The target is a lipocalin family protein from Cellulophaga.

Target sequence: MKKLNVFTTLFVALTFFSCSSDDDSKKEVDYSALIIGEWNFKSQAVNGVNEEFPDECHKDFEYQTYKANGTYQQTEFENHSGNGCEEVTPSIGTWSVNDNILNLTSNGEGFIITLTKLDENTMIWDIDFDYDGDGTLDKYTQELTRKN

Starting binder sequence: MEELREEVRKAKGMKEKLMILARYVVEGKITLEEAQEYTKEIVVEGKHFPFYYLKFLMYVMQLQ

The predicted pose of the binder on its target:
């Protein structure tokens, strides 16, 4: 189906124009190797302003998995009836990293994500999108810590 | 829209609600703009919209 072309075009066009000049003069860290593993949520922000996660199921139980074979999964949890956090159907896709750009794709469509920090214990990434429909892009930031 | 609202109302949790919404977009029954506005309605008092809207977009990708 062709319905996600709008998503891909919108995100791709907004993230690429800032990367062209820095790579030739610096020793680069191999983000493809560092990202492998599991990552818990730590914080999130919109335009630099911290926002709470919806509940402990999302903050404390959910995690992202990046495997060496290029598969991506977000393991998701919800509290449907007050009986505790239950795992729900995970989100599944593929990932690749080129320089500091993380691509998350599924069925040939994808997000372009800027990795602003990635080391052994911390991942911080930004994604720009117009989430309120006013024509202005908003910067959504997630910070994660390596699980285990 | 009434059919969509009824399905969403019956759903158990936010993931199921957003998956239903994503299906309607993929099937061409509503536009992405309509889905974005409806996502704002189903989050509690507009709170956590960026968190849930990113999840919604990922679900649309998955359902392709």
């Amino acid at each position: 189906m062709k319905k996600l072309n709008v998503f891909t075009t919108l995100f791709v066009a907004l993230t690429f124009f800032s990367c062209s000049s820095d790579d030739d003069s610096k020793k680069e860290v191999d983000y493809s190797a560092l990202i492998i593993g599991e990552w818990n949520f730590k914080s999130q922000a919109v335009n630099g302003v911290n926002e709470e996660f919806p509940d402990e199921c999302h903050k404390d139980f959910e995690y992202q998995t990046y495997k060496a074979n290029g598969t991506y999964q977000q393991t998701e949890f919800e509290n449907h009836s007050g009986n505790g956090c239950e795992e729900v159907t995970p989100s599944i896709g593929t990932w690749s990293v080129n320089d500091n750009i993380l691509n998350l794709t599924s069925n040939g469509e994808g997000f372009i994500i800027t990795l602003t920090k990635l080391d052994e214990n911390t991942m911080i990434w930004d994604i720009d999108f117009d989430y309120d429909g006013d024509g202005t892009l908003d910067k959504y930031t997630q910070e994660l810590t390596r699980k285990n | 829209m009434e059919e969509l609202r009824e399905e969403v109302r019956k759903a158990k949790g936010m993931k199921e609600k957003l998956m239903i919404l994503a299906r309607y977009v993929v099937e061409g029954k509503i536009t992405l703009e309509e889905a974005q506005e409806y996502t704002k309605e189903i989050v509690v008092e507009g709170k956590h919209f960026p968190f849930y809207y990113l999840k919604f977009l990922m679900y649309v990708m998955q359902l392709q």

All structures and changes in binding reported here are computational predictions, not measurements.

## Trial 1: Position 40

Changing Lys40 to Arg in binder helix 3 leaves predicted binding about the same. The lysine only grazes target Tyr131 and Asp132, whereas arginine hydrogen-bonds to the Tyr131 backbone, with no evident benefit. The starting design remains the reference, the best design so far and the basis for the next trial.

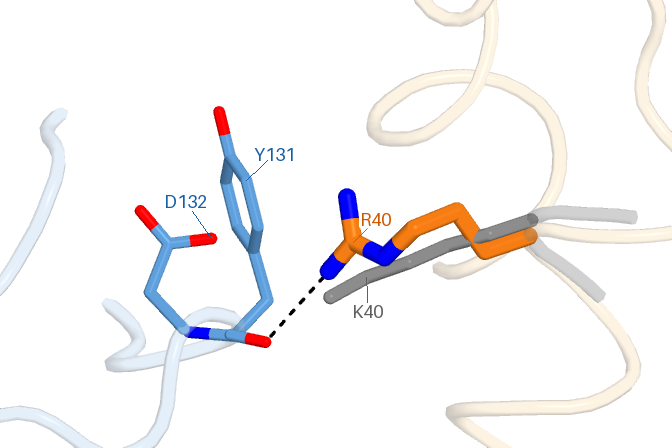
Lys40 to Arg near target Tyr131 and Asp132, with the old side chain gray, the new one orange and target residues blue. Only one of the repeated predictions is pictured each time, with dashes for its possible hydrogen bonds; the description keeps to bonds found in a majority of the models.

## Trial 2: Positions 61 and 62

With Met61 to Leu and Gln62 to Glu in helix 4, the binder is predicted to bind more tightly. Leucine keeps most of methionine's packing, including target Phe111, and trades Glu109 for the hydrophobic Phe7 and Leu104. Its backbone hydrogen bond shifts from target Asn107 to Ser106. Binder Glu62 retains a bond to the target Ile92 backbone, loses one to Asn107 and replaces binder Lys15 as the partner of target Ser91. Either replacement could explain the gain, and both enter the reference.

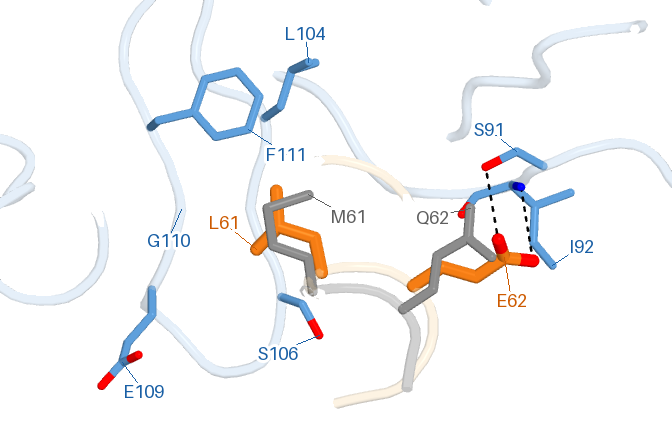
Met61 to Leu and Gln62 to Glu beside target Ser91, Ile92, Leu104, Ser106 and Phe111.

## Trial 3: Positions 14 and 55

Met14 to Leu in helix 2 and Lys55 to Arg in helix 4 give a design predicted to bind far more weakly. It cannot be placed reliably on the target. In the reference, Met14 bonds to target Glu78 through its backbone, which leucine could also do, while Lys55 forms salt bridges with target Glu62 and Glu76. Arginine's bulkier charged group may fit poorly between them, although its effect is not isolated.

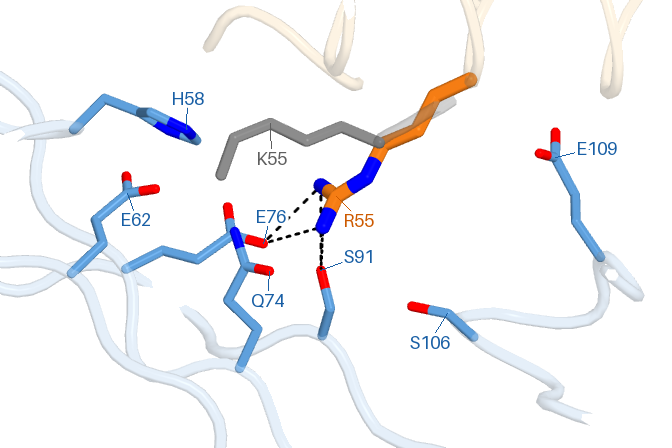
Lys55 to Arg near target His58, Glu62, Gln74 and Glu76.

## Trial 4: Positions 12 and 51

Pairing Lys12 to Tyr in a loop with Phe51 to Leu in helix 4 sharply weakens predicted binding. No dependable complex emerges. Lys12 merely brushes target His80, but Phe51 nestles among target Phe41, Gln44, Phe53, Pro54 and His58. Removing a ring from this aromatic cluster is the likelier cause.

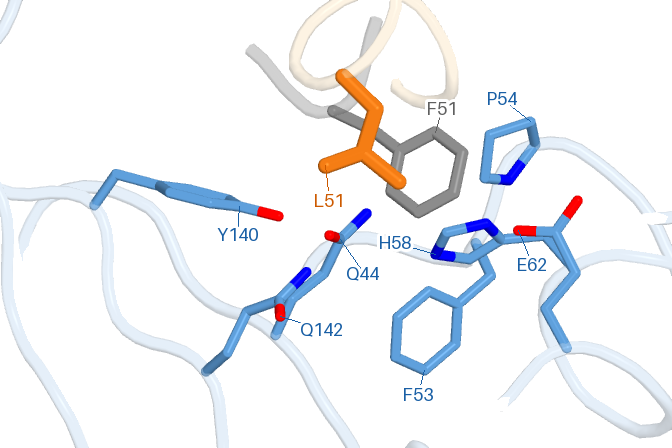
Phe51 to Leu beside target Gln44, Phe53, Pro54 and His58.

## Trial 5: Positions 55 and 61

A binder carrying Lys55 to Gln and Leu61 to Ile is predicted to bind much more weakly, and its placement is uncertain. Neutral glutamine cannot reproduce the salt bridges to target Glu62 and Glu76. Isoleucine branches closer to the backbone than leucine and may sit differently against target Leu104 and Phe111. The trial cannot separate these effects.

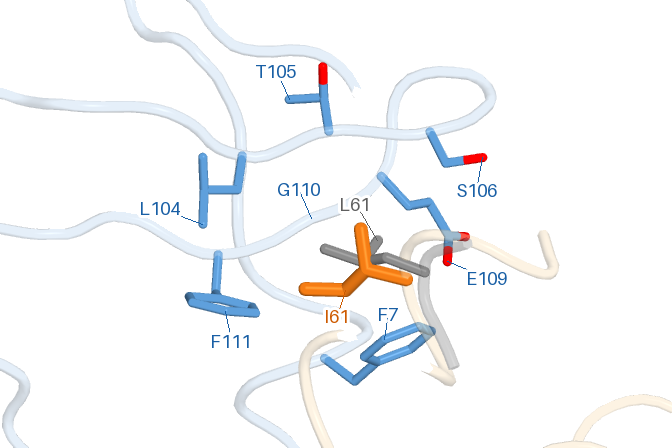
Leu61 to Ile, overlaid on the reference pose, near target Leu104, Ser106 and Phe111.

## Trial 6: Position 12

Lys12 to Met makes little difference to predicted binding. Both side chains only skim target His80 from the binder loop. Binder Val60, Leu61 and Gln64 lose contact with target Phe7, which suggests that this packing contributes little. The reference is unchanged.

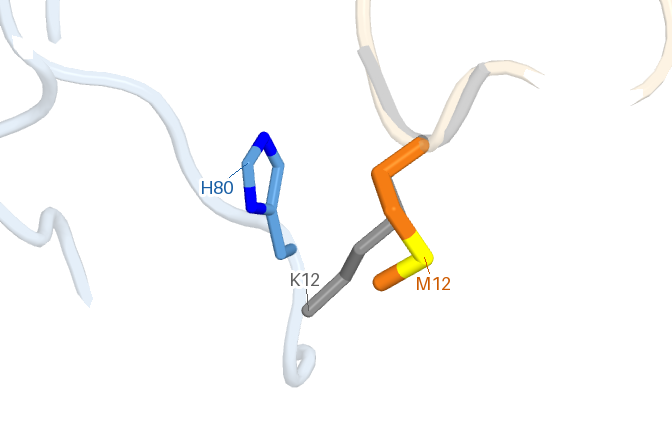
Lys12 to Met near target His80.

## Trial 7: Positions 37 and 55

After Glu37 to Phe in helix 3 and Lys55 to Met, the design is predicted to bind far more weakly. Neither residue at position 37 holds a steady contact. The binder adopts a different pose, with Met55 against target Ser106, Asn107, Glu109 and Phe111 instead of the glutamate pair. This suggests that the charge of Lys55 helps to position helix 4.

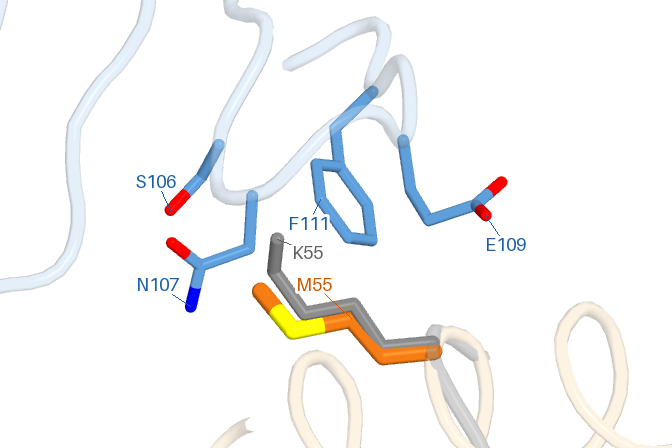
Lys55 to Met, with the old binder overlaid on the new pose, near target Ser106, Asn107, Glu109 and Phe111.

## Trial 8: Position 57

Leu57 to Gly alone causes a large loss of predicted binding. Leucine rests against target Phe111, whereas the variant has no reliable binding mode. Glycine removes that hydrophobic contact and probably also destabilizes helix 4 by making its backbone more flexible.

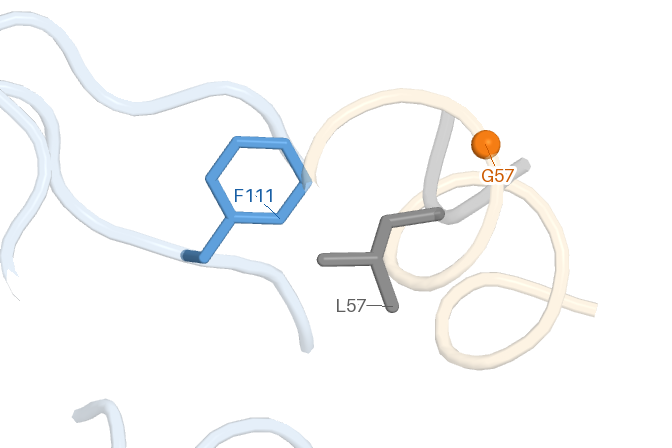
Leu57 to Gly, overlaid on the reference pose, beside target Phe111.

## Trial 9: Position 61

The Leu61 to Trp variant is predicted to bind about as tightly as the reference, which stays in place. Tryptophan preserves the backbone bond to target Ser106 and lies against Glu109 and Phe111, giving up leucine's other packing. This site near the helix end appears to tolerate a large side chain.

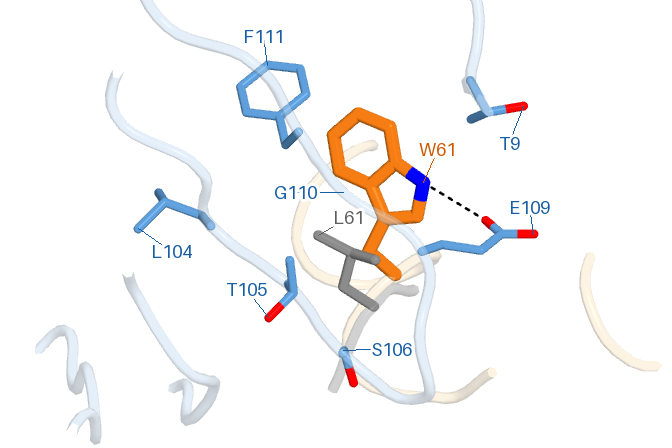
Leu61 to Trp near target Leu104, Ser106, Glu109 and Phe111.

## Trial 10: Positions 33 and 62

With Glu33 to Thr in helix 3 and binder Glu62 to Thr, predicted binding falls steeply, and the complex is poorly defined. Glu33 has no lasting target contact, while binder Glu62 packs against and hydrogen-bonds to target Ser91 and Ile92. Threonine may be too short to reach them, and it favors helices less than glutamate at either position.

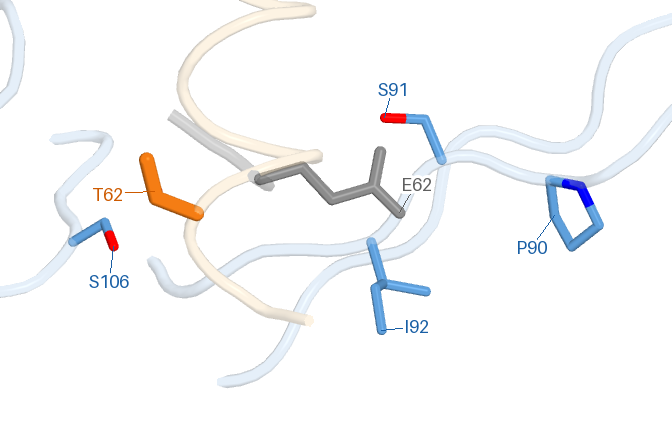
Binder Glu62 to Thr, overlaid on the reference pose, near target Ser91 and Ile92.

## Trial 11: Positions 13 and 61

Together, Gly13 to His in a loop and Leu61 to Thr leave predicted binding essentially level. Histidine turns a marginal contact into packing against target Glu78, His80 and Val88, plus a hydrogen bond to Glu86. Threonine keeps only target Thr105 among leucine's partners. The gain and loss may cancel, or both may be minor. Neither replacement is kept.

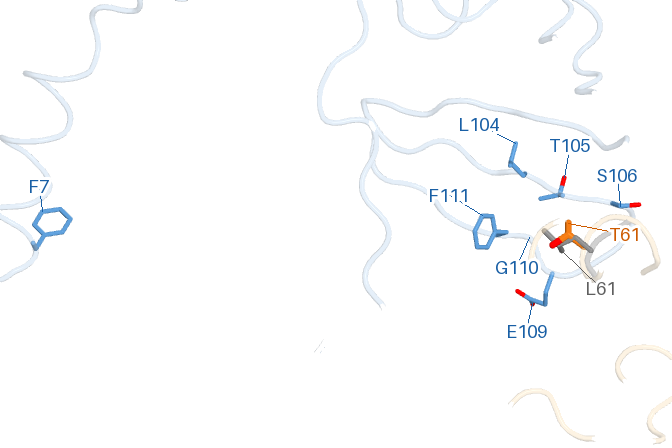
Leu61 to Thr near target Leu104, Thr105, Ser106 and Phe111.

## Trial 12: Positions 15 and 32

Lys15 to Arg in helix 2 and Leu32 to Pro in helix 3 yield a binder predicted to bind much more weakly. Its position on the target is unresolved. Lys15 forms a salt bridge with target Glu76 and hydrogen bonds with Glu78 and Thr89, a network arginine might disturb. Leu32 makes no steady contact, but proline could distort its helix.

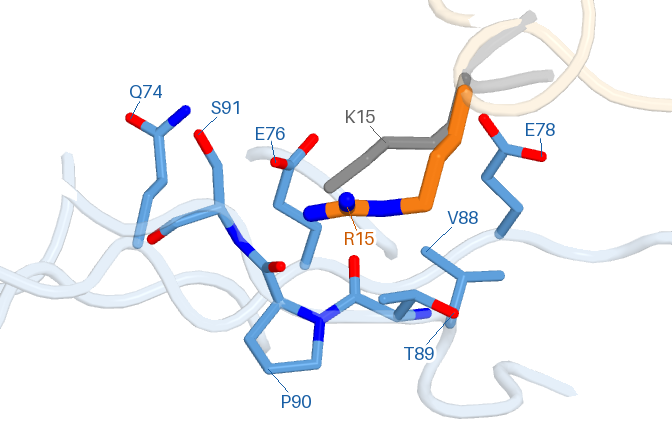
Lys15 to Arg, overlaid on the reference pose, near target Glu76, Glu78, Val88 and Thr89.

## Trial 13: Position 52

With only Tyr52 to Phe in helix 4, the design is predicted to bind far more weakly. Tyrosine lies against target Pro54 and hydrogen-bonds to His58. Phenylalanine lacks just the hydroxyl, yet no convincing complex results, so that hydrogen bond is probably important.

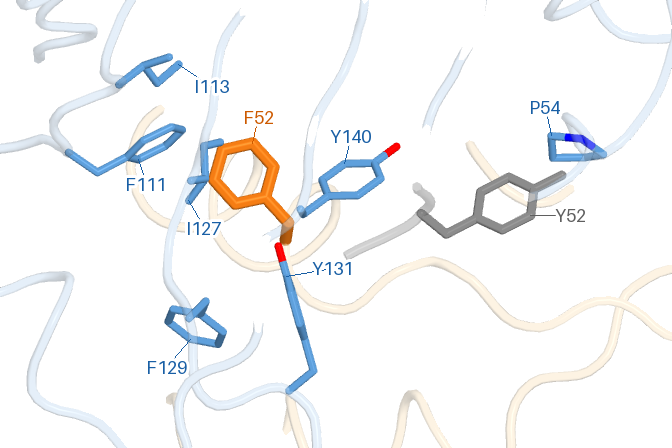
Tyr52 to Phe, overlaid on the reference pose, with target Pro54, Phe129, Tyr131 and Tyr140.

## Trial 14: Positions 44 and 46

Val44 to Gly in a loop and Gly46 to Pro at the start of helix 4 give a new reference, predicted to bind more tightly. Neither position steadily touches the target before or after, although binder Tyr52 gains packing against target His58. The benefit may be indirect, since glycine eases turns and proline suits the beginning of a helix.

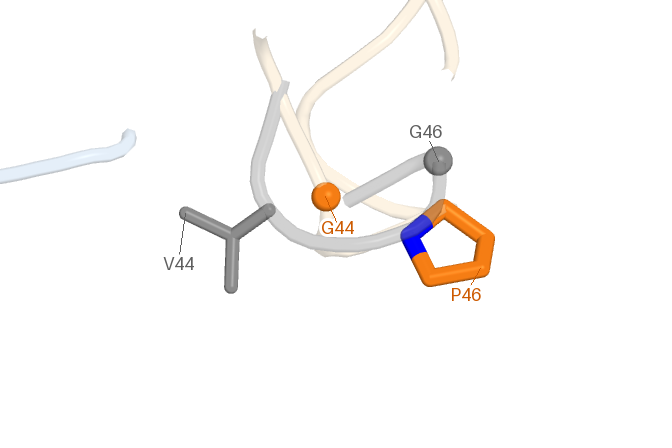
Val44 to Gly and Gly46 to Pro, with no target residue close enough to draw.

## Trial 15: Positions 51 and 62

Changing Phe51 to Asp and binder Glu62 to Asp produces a design predicted to bind more weakly. Asp51 keeps target Gln44 and Pro54 but loses Phe41, Phe53 and His58, consistent with a small charged group suiting aromatic neighbors poorly. The shorter Asp62 loses target Ser91 and Ile92, making only a backbone bond to Asn107. Binder Tyr52 also loses its hydrogen bond to target His58.

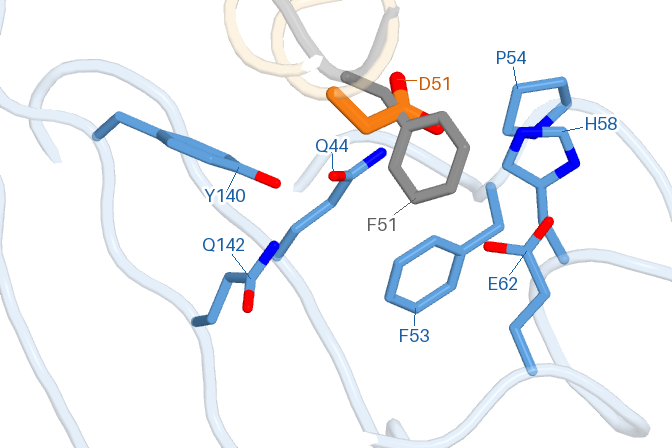
Phe51 to Asp near target Gln44, Phe53, Pro54 and His58.

## Trial 16: Position 49

Phe49 to Leu in helix 4 tightens predicted binding and is carried forward. Leucine maintains contact with target Tyr131 and adds Asp132. Binder Lys40 now packs against Asp132 and bonds to its backbone, and binder Tyr53 reaches Tyr131. The smaller side chain may let this target loop settle closer, outweighing packing lost at target Ile127 and Leu104.

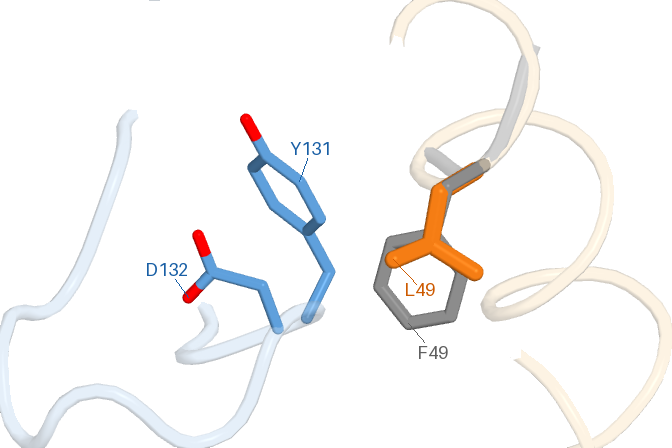
Phe49 to Leu beside target Tyr131 and Asp132.

## Trial 17: Position 37

Glu37 to Asn has no appreciable effect on predicted binding, so the reference stands. Glutamate scarcely reaches target Asp132, and asparagine has no consistent partner, as expected of a peripheral site on helix 3.

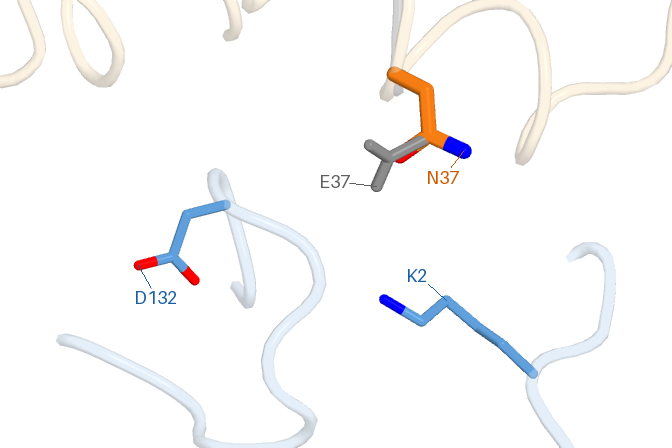
Glu37 to Asn near target Lys2 and Asp132.

## Trial 18: Positions 40 and 58

The design with Lys40 to Asn and, in helix 4, Met58 to Val is predicted to bind far more weakly. It finds no well-defined position. Asparagine may fall short of the target Asp132 backbone, while the short, branched valine may not fill methionine's space among target Tyr72, Leu104 and Phe111. Either loss could be responsible.

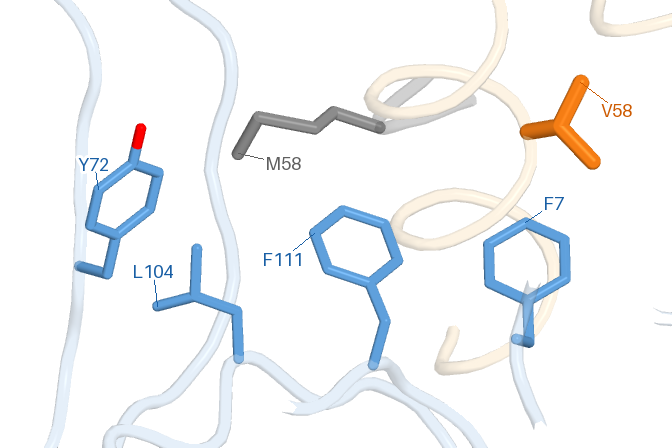
Met58 to Val, overlaid on the reference pose, near target Tyr72, Leu104 and Phe111.

## Trial 19: Positions 32 and 49

Leu32 to Phe with Leu49 to Tyr roughly matches the reference in predicted binding and is not adopted. Phe32 firms up a faint contact with target Val6, while Tyr49 keeps target Tyr131 but loses Asp132. An aromatic ring at position 49 is thus tolerated here, perhaps because the new packing compensates.

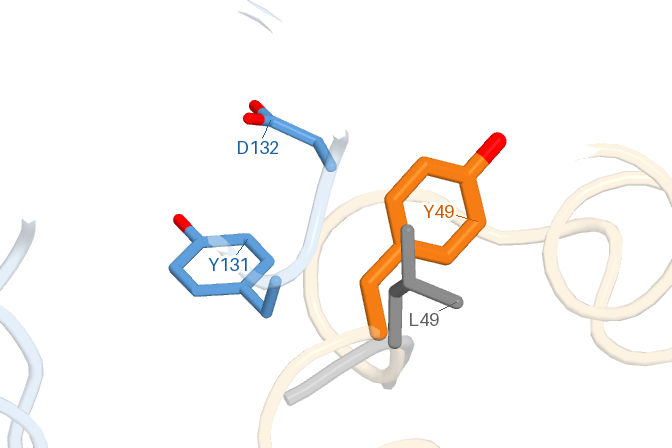
Leu49 to Tyr beside target Tyr131 and Asp132.

## Final design

The best design comes from trial 16 and carries Val44 to Gly, Gly46 to Pro, Phe49 to Leu, Met61 to Leu and Gln62 to Glu. It is predicted to bind far more tightly than the starting design, with a confidently modelled interface.

Final binder sequence: MEELREEVRKAKGMKEKLMILARYVVEGKITLEEAQEYTKEIVGEPKHLPFYYLKFLMYVLELQ

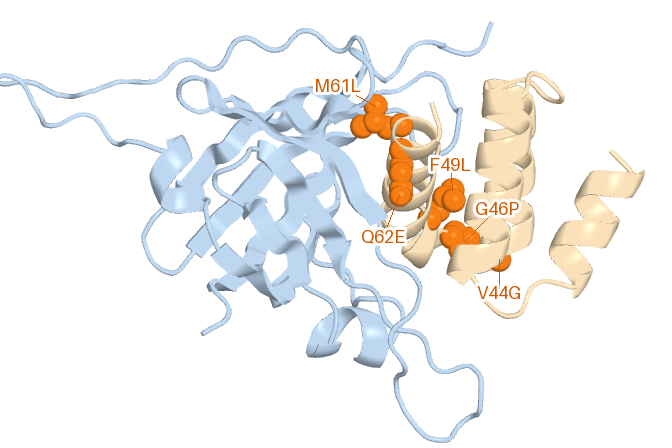
The final complex, with the target pale blue, the binder pale orange and side chains that differ from the start as orange spheres.

## What the predictions favor

The predictions favor an interface built mainly on binder helix 4. Its hydrophobic face places aromatic Phe51 against target Phe41, Phe53 and His58, and Leu54, Leu57 and Met58 along a patch that includes target Leu104, Phe111, Trp125 and Phe129. The favored polar partners are Tyr52 for target His58, Lys55 for target Glu62 and Glu76, and a long hydrogen-bonding residue, binder Glu62, for target Ser91 and Ile92. From other helices, Lys15 engages target Glu76 and Lys40 engages target Asp132.

Single replacements support Tyr52 over Phe, Leu57 over Gly and Leu49 over Phe. The other preferences, including Gly44 with Pro46, rest on paired replacements or contacts alone. Binder positions 12, 37 and 61 accept some variation.

The predictions argue against removing the Tyr52 hydroxyl or putting glycine at position 57. Less certainly, they also disfavor replacing Lys55 even with arginine, shrinking the side chains at positions 51, 58 or 62, and placing proline at position 32.